# Mutating a minibinder against an HD domain-containing protein

The target is an HD domain-containing protein from the Terrabacteria group.

Target sequence: MVCGQGLREGLFYERFFNGASGMPPMFENVREASVINVAHLYHFQERHARHVAHLSLSMFDQLAALENDPERFSAADRELLWAACMLHDIGMNIDYNDHHRHSYYLILNSGLPGFTHRELALIALAAKYHRKGTPNIAEIGAVLQPGDEARLLRITALLRLAEQLDRSRDGAVSDVRLEQHEDGYLLVPISTEDISVAIWSAQLHTEIFQHAFGKPLAITYGSL

Starting binder sequence: RRFNRYTEDQLIDLAEDYIFLDGDSPDNEAFFALMKDYVRAAMAAGEDSDDVAKRLIEILNAYR

Backbone model:
């Protein structure tokens, strides 16, 4: 299995994104391989990137189950989130400072075979804004479609929260649990370690979650 | 129990994330420069970066 964690998602993506069952398996592998090849080309922080992808996709999947809204939680959006997570830090190969801007330009300049220009733009913009700022499409928005600003905001919110939860880059937060309450969501990071800095950091970004998903987010320790 | 989990750059990012959360200003730029100096001095003194992070959070929380 080439990239074992991406194979199932690639098959799922083929059924929904390309609109045709029976697309050659080689096409699925091309998209996943493109992301992985660019990540390795720029010597990505593999454990961190994969862990951020794990946390982000865990939140995405739990929100999908809780909201039951397939237009906002599609397989295509899940793949874009995964790709953004895998590539978000490749700019560190140039310089740690402003690495999110470097990641943006590296993604755009390298391209991702098998992805459309629209998909490439969404991945690059998510990487550009994965640390801070309000996602802004003015620079390359011409290739985007109606609804893509909202899609970008949802992807960026999850990526940014996951990035903050793995701030120590050691996987101290092993997973997250999302609980839906009448007045919003509660995110409970799962850990056996002191994660107070990670929680404090993630709490700084709950407004982007509310903007993206329409409900407040609280983040707290998993109490017994 | 883990110690020294953060690099100097990660601590500076922590300050940057908080200080510029609502945008840039001359006051925020000046405060960020002070927080960079604080982090650099603490790390050069060999302090445990987990302890530096927690003290930095206390300082940042007091900043308006």
């Amino acid at each position: 299995m080439v990239c074992g964690q991406g194979l199932r998602e690639g098959l799922f993506y083929e059924r929904f994104f390309n609109g045709a069952s029976g697309m050659p398996p080689m096409f699925e592998n091309v998209r996943e391989a493109s992301v992985i090849n660019v990540a390795h080309l720029y010597h990505f922080q593999e454990r961190h990137a994969r862990h951020v992808a794990h946390l982000s996709l865990s939140m995405f999947d739990q929100l999908a189950a809780l909201e039951n809204d397939p237009e906002r939680f599609s397989a295509a959006d899940r793949e874009l989130l995964w790709a953004a997570c895998m590539l978000h830090d490749i700019g560190m190969n140039i310089d740690y400072n402003d690495h999110h801007r470097h990641s943006y330009y590296l993604i755009l300049n390298s391209g991702l075979p098998g992805f459309t220009h629209r998909e490439l733009a969404l991945i690059a913009l998510a990487a550009k804004y994965h640390r801070k700022g309000t996602p802004n499409i003015a620079e390359i928005g011409a290739v985007l479609q109606p609804g893509d600003e909202a899609r970008l905001l949802r992807i960026t919110a999850l990526l940014r929260l996951a990035e903050q939860l793995d701030r120590s880059r050691d996987g101290a937060v092993s997973d997250v649990r999302l609980e839906q309450h009448e007045d919003g969501y509660l995110l409970v990071p799962i850990s056996t370690e002191d994660i107070s800095v990670a929680i404090w950091s993630a709490q700084l970004h709950t407004e982007i979650f509310q903007h993206a998903f329409g409900k407040p987010l609280a983040i707290t320790y998993g109490s017994l | 129990r883990r110690f020294n989990r953060y690099t100097e750059d990660q601590l500076i990012d922590l300050a940057e994330d908080y200080i510029f959360l609502d945008g840039d200003s001359p006051d925020n730029e000046a405060f960020f420069a002070l927080m960079k100096d604080y982090v650099r001095a603490a790390m050069a003194a060999g302090e445990d970066s987990d302890d530096v992070a927690k003290r930095l959070i206390e300082i940042l929380n007091a900043y308006r």

All structures here are predicted, and every binding outcome is inferred from them rather than measured.

Trial 1. The mutation A53L, in helix 3 of the binder, is strongly disfavored by the calculation. The alanine only grazes target V197, and with leucine the model cannot place the binder reliably. There may be too little room for a larger side chain. The starting design remains the running best.

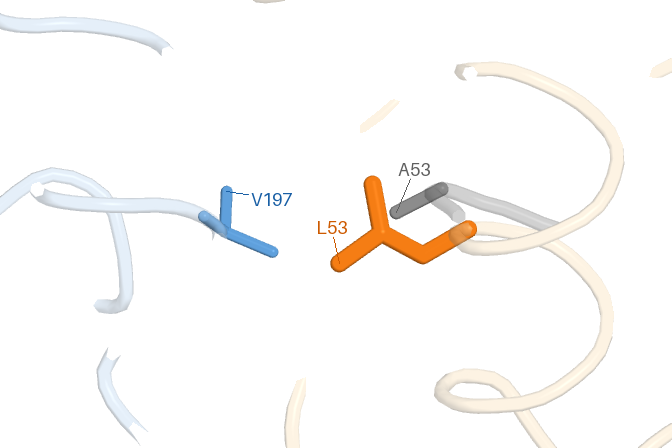
Binder mutation A53L beside target V197, with the old side chain gray, the new one orange and the target blue. Dashes in these pictures mark polar contacts in a single prediction; the discussion ignores those that don't recur across predictions.

Trial 2. I57R, also in helix 3, ranks far worse and is dropped. Isoleucine rests against target V197 and W200. Arginine keeps the W200 contact and hydrogen bonds to target S196, but leaves V197. New polar contacts from binder R5 and E16 do not rescue the design, which suggests that this hydrophobic patch is poorly served by a charged side chain.

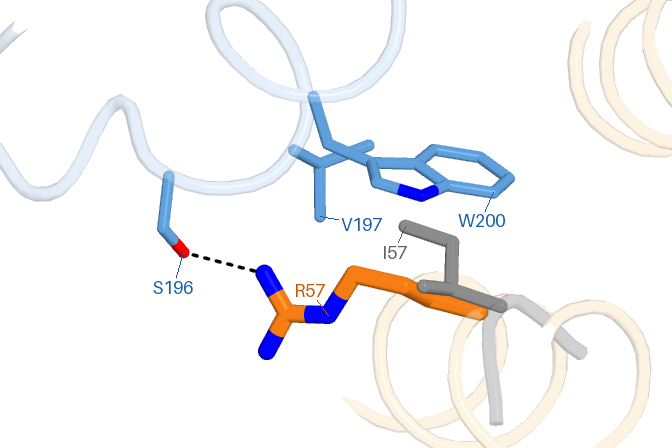
Binder mutation I57R with target S196, V197 and W200.

Trial 3. I57L is predicted to be severely damaging, so isoleucine stays. Leucine still touches target V197 and W200, while binder D13 stops packing against target R131. These contacts hardly explain so large a loss. Position 57 may need the beta-branched shape of isoleucine as well as its hydrophobicity.

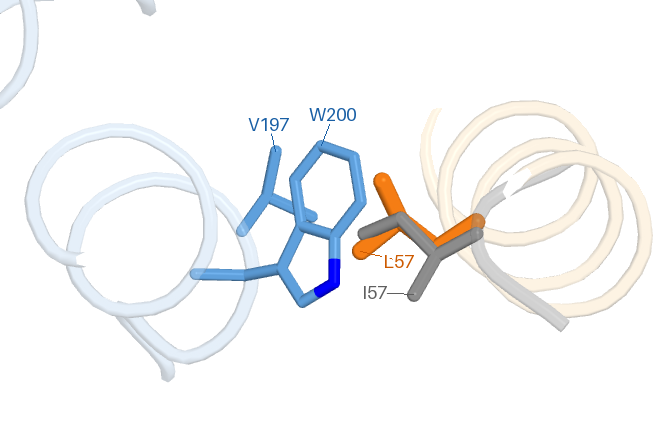
Binder mutation I57L with target V197 and W200.

Trial 4. Y18A, in helix 1, is favored by the calculation and enters the running best. Tyrosine lies against target W200 and L204, whereas alanine reaches only W200. However, binder L21 now meets L204, and binder N61 packs against W200. Removing the bulky ring may let these residues settle closer to the target helix.

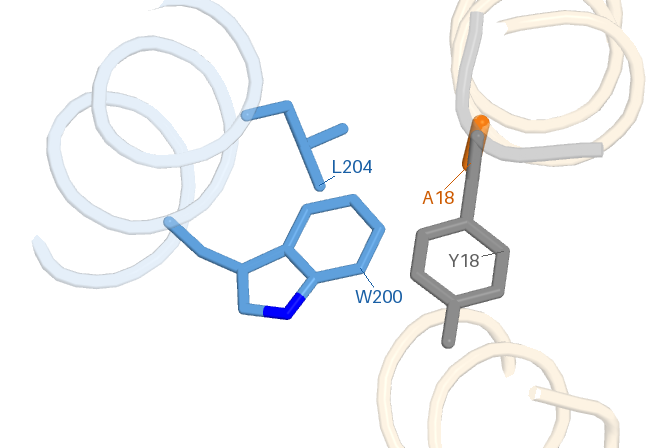
Binder mutation Y18A with target W200 and L204.

Trial 5. S25T, in a binder loop, ranks about level with the running best and is not kept. Neither serine nor threonine makes a lasting contact with the target, so the added methyl group presumably has little to act on.

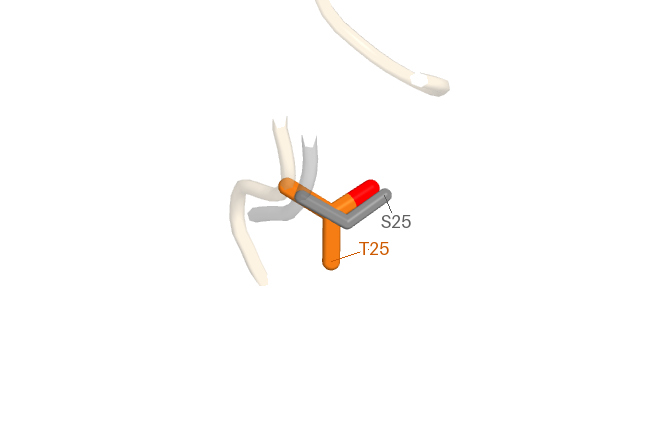
Binder mutation S25T, with no target residue near enough to draw.

Trial 6. L60I, in helix 3, is predicted to be tolerated but brings no gain, and leucine stays. Both isomers offer target W200 a nonpolar surface. Binder D13 loses its hydrogen bond to target Y96 at no apparent cost.

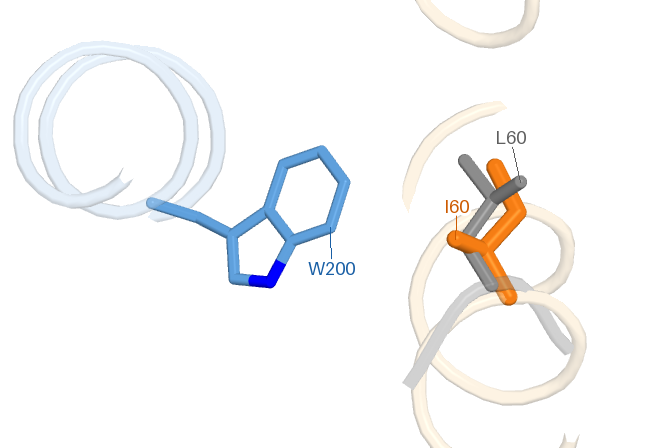
Binder mutation L60I with target W200.

Trial 7. With the loop mutation T7S, the design is about as likely to bind, by the model. Neither of these small polar residues engages the target consistently, which fits the neutral result. The running best is unchanged.

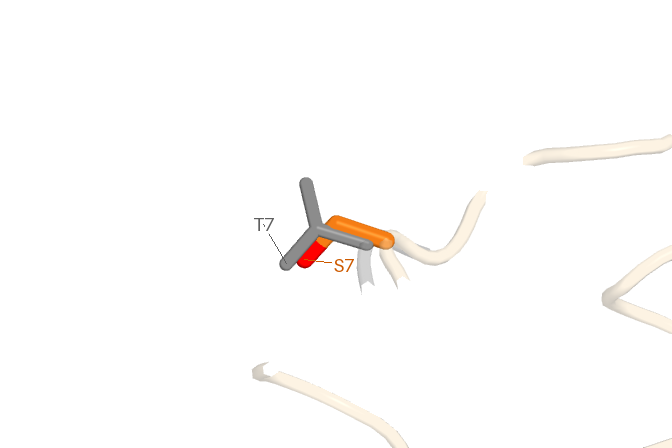
Binder mutation T7S, with no target residue near enough to draw.

Trial 8. Y6I, L60M and N61L together rank far worse and are discarded. In the loop before helix 1, binder Y6 spans target R167, S168 and V197, but isoleucine reaches only S168. In helix 3, M60 still meets target W200, while L61 cannot make the asparagine's hydrogen bond and scarcely brushes that ring. Binder R5 also loses its links to target E193 and D194, and new contacts from helix 1 fail to compensate. Losing the broad tyrosine ring or the hydrogen bond could be costly, but this trial cannot separate the mutations.

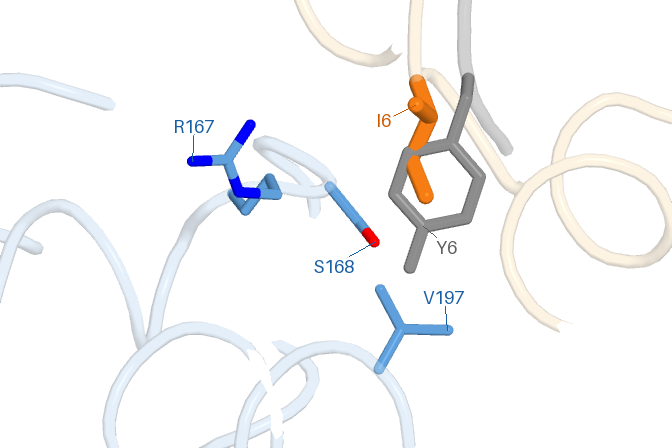
Binder mutation Y6I with target R167, S168 and V197.

Trial 9. The calculation is indifferent to D13N, in helix 1, and it is not adopted. Aspartate packs against target Y96 and R131, with a hydrogen bond to the first and a salt bridge to the second. Neutral asparagine retains only the Y96 packing. The charge may be dispensable, or a new salt bridge from binder R5 to target D170 may offset its loss.

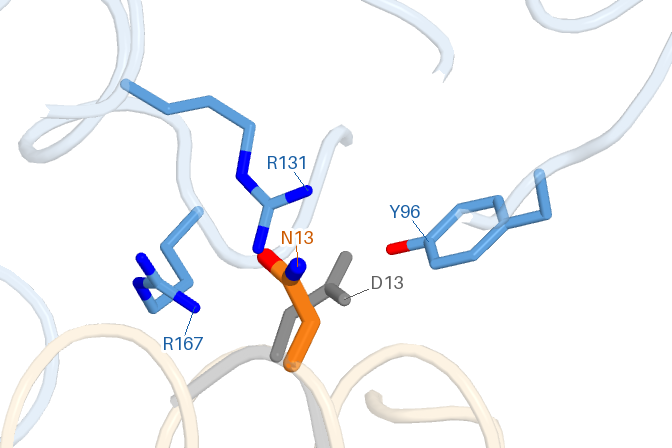
Binder mutation D13N with target Y96, R131 and R167.

Trial 10. E16D, in helix 1, leaves the ranking about the same, so glutamate remains. The shorter acid still forms a salt bridge with target K132, suggesting that either length serves. Binder R5 gives up its bridge to target E193 without evident penalty.

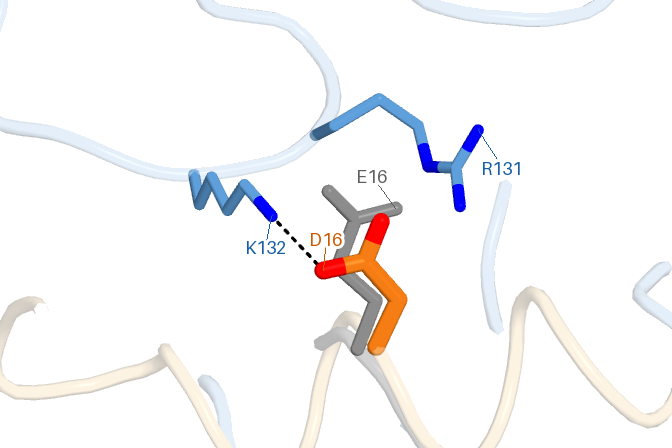
Binder mutation E16D with target R131 and K132.

Trial 11. L60M alone is predicted to be tolerated, without displacing the running best. Methionine lies against target W200, as leucine and isoleucine do. The damage in trial 8 therefore probably comes from Y6I, N61L or the combination of mutations.

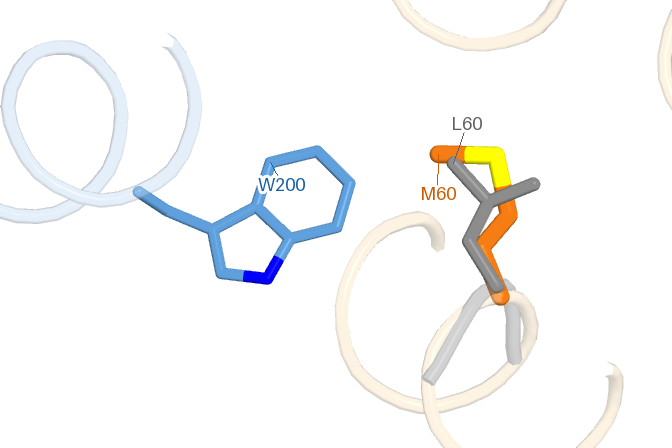
Binder mutation L60M with target W200.

Trial 12. L14Q, in helix 1, is neither favored nor disfavored, and is set aside. Leucine touches target R167, V197 and W200, while polar glutamine keeps only W200. Binder A53 now packs against V197, perhaps making up the difference, and binder R5 switches its salt bridge from target E193 to D170.

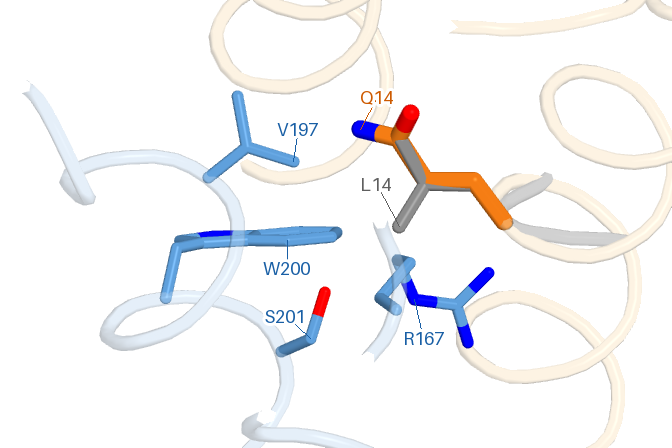
Binder mutation L14Q with target R167, V197, W200 and S201.

Trial 13. D17W, in helix 1, makes the design less likely to bind, by the model, and is rejected. Aspartate forms salt bridges with target R131 and R167. Tryptophan trades them for packing against target H130, R131, Q164 and H205. Although binder D13 picks up a bridge to R167, the two arginines seem better matched by a small acid at position 17 than by a large neutral ring.

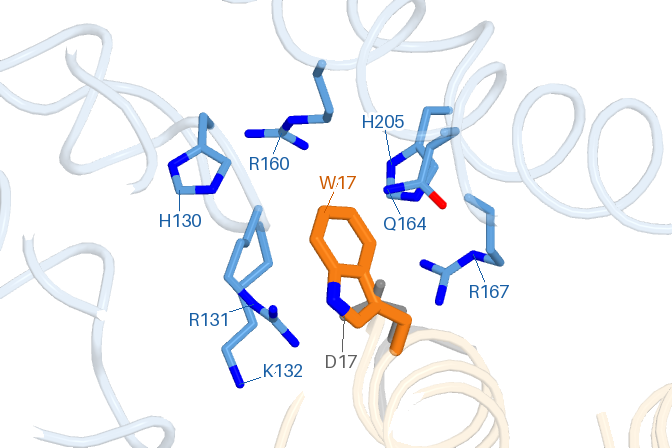
Binder mutation D17W with nearby target residues, including H130, R131, Q164, R167 and H205.

Trial 14. D9Q, Q10E and L60I together rank about the same as the running best, and none is carried forward. In helix 1, Q9 preserves the aspartate's packing against target Y96, and E10 replaces the glutamine's glancing contacts with a salt bridge to target R169. I60 still meets target W200. The added charge pair brings no net gain in this combination, possibly because burying charges costs them favorable contact with water.

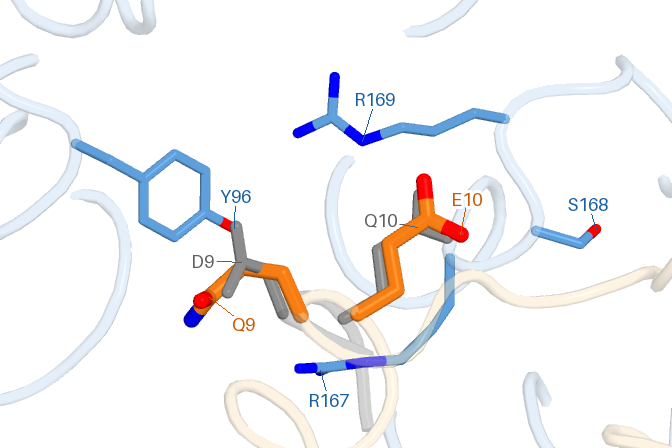
Binder mutations D9Q and Q10E with target Y96, R167, S168 and R169.

Trial 15. The combination of Q10M, D13E and L60I is predicted to be advantageous and becomes the running best. Where glutamine only skims the target, M10 packs against target loop residues S168 and R169. E13 preserves the aspartate's interactions with target Y96 and R131, and I60 stays on target W200. The added methionine packing is a plausible cause, and L60I alone is neutral in trial 6, but no variant isolates Q10M or D13E.

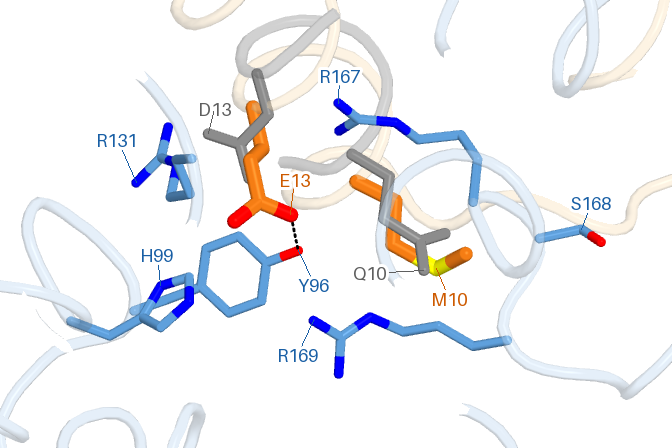
Binder mutations Q10M and D13E with target Y96, H99, R131, R167, S168 and R169.

The best design overall carries Q10M, D13E, Y18A and L60I. It ranks better than the start, and its interface is predicted with confidence.

Final binder sequence: RRFNRYTEDMLIELAEDAIFLDGDSPDNEAFFALMKDYVRAAMAAGEDSDDVAKRLIEIINAYR

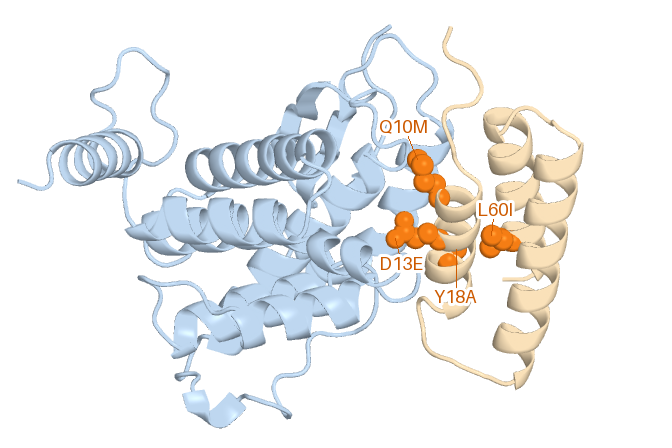
The final complex, with the target pale blue, the binder pale orange and the side chains that differ from the start as orange spheres.

Against this target, the predictions favor a closely fitted nonpolar surface over target V197, W200 and L204. On the binder, this means isoleucine at 57 and small residues at 18 and 53, with L21 reaching target L204. Position 60 accepts leucine, isoleucine or methionine, and position 14 accepts leucine or glutamine. The aromatic Y6 and hydrogen-bonding N61 seem worth keeping, although they are changed only together.

Around that patch, the favored design complements the target's charges. Binder D17 pairs with target R131 and R167, supported by binder E13 and E16, while binder R2, R5 and K54 meet the target's acidic D170, E193 and D194. Binder M10 covers target S168 and R169, and is favored in company with E13 and I60. The predictions argue against leucine at 53, arginine or leucine at 57, tryptophan at 17, and the joint replacement of Y6 and N61 by aliphatic residues.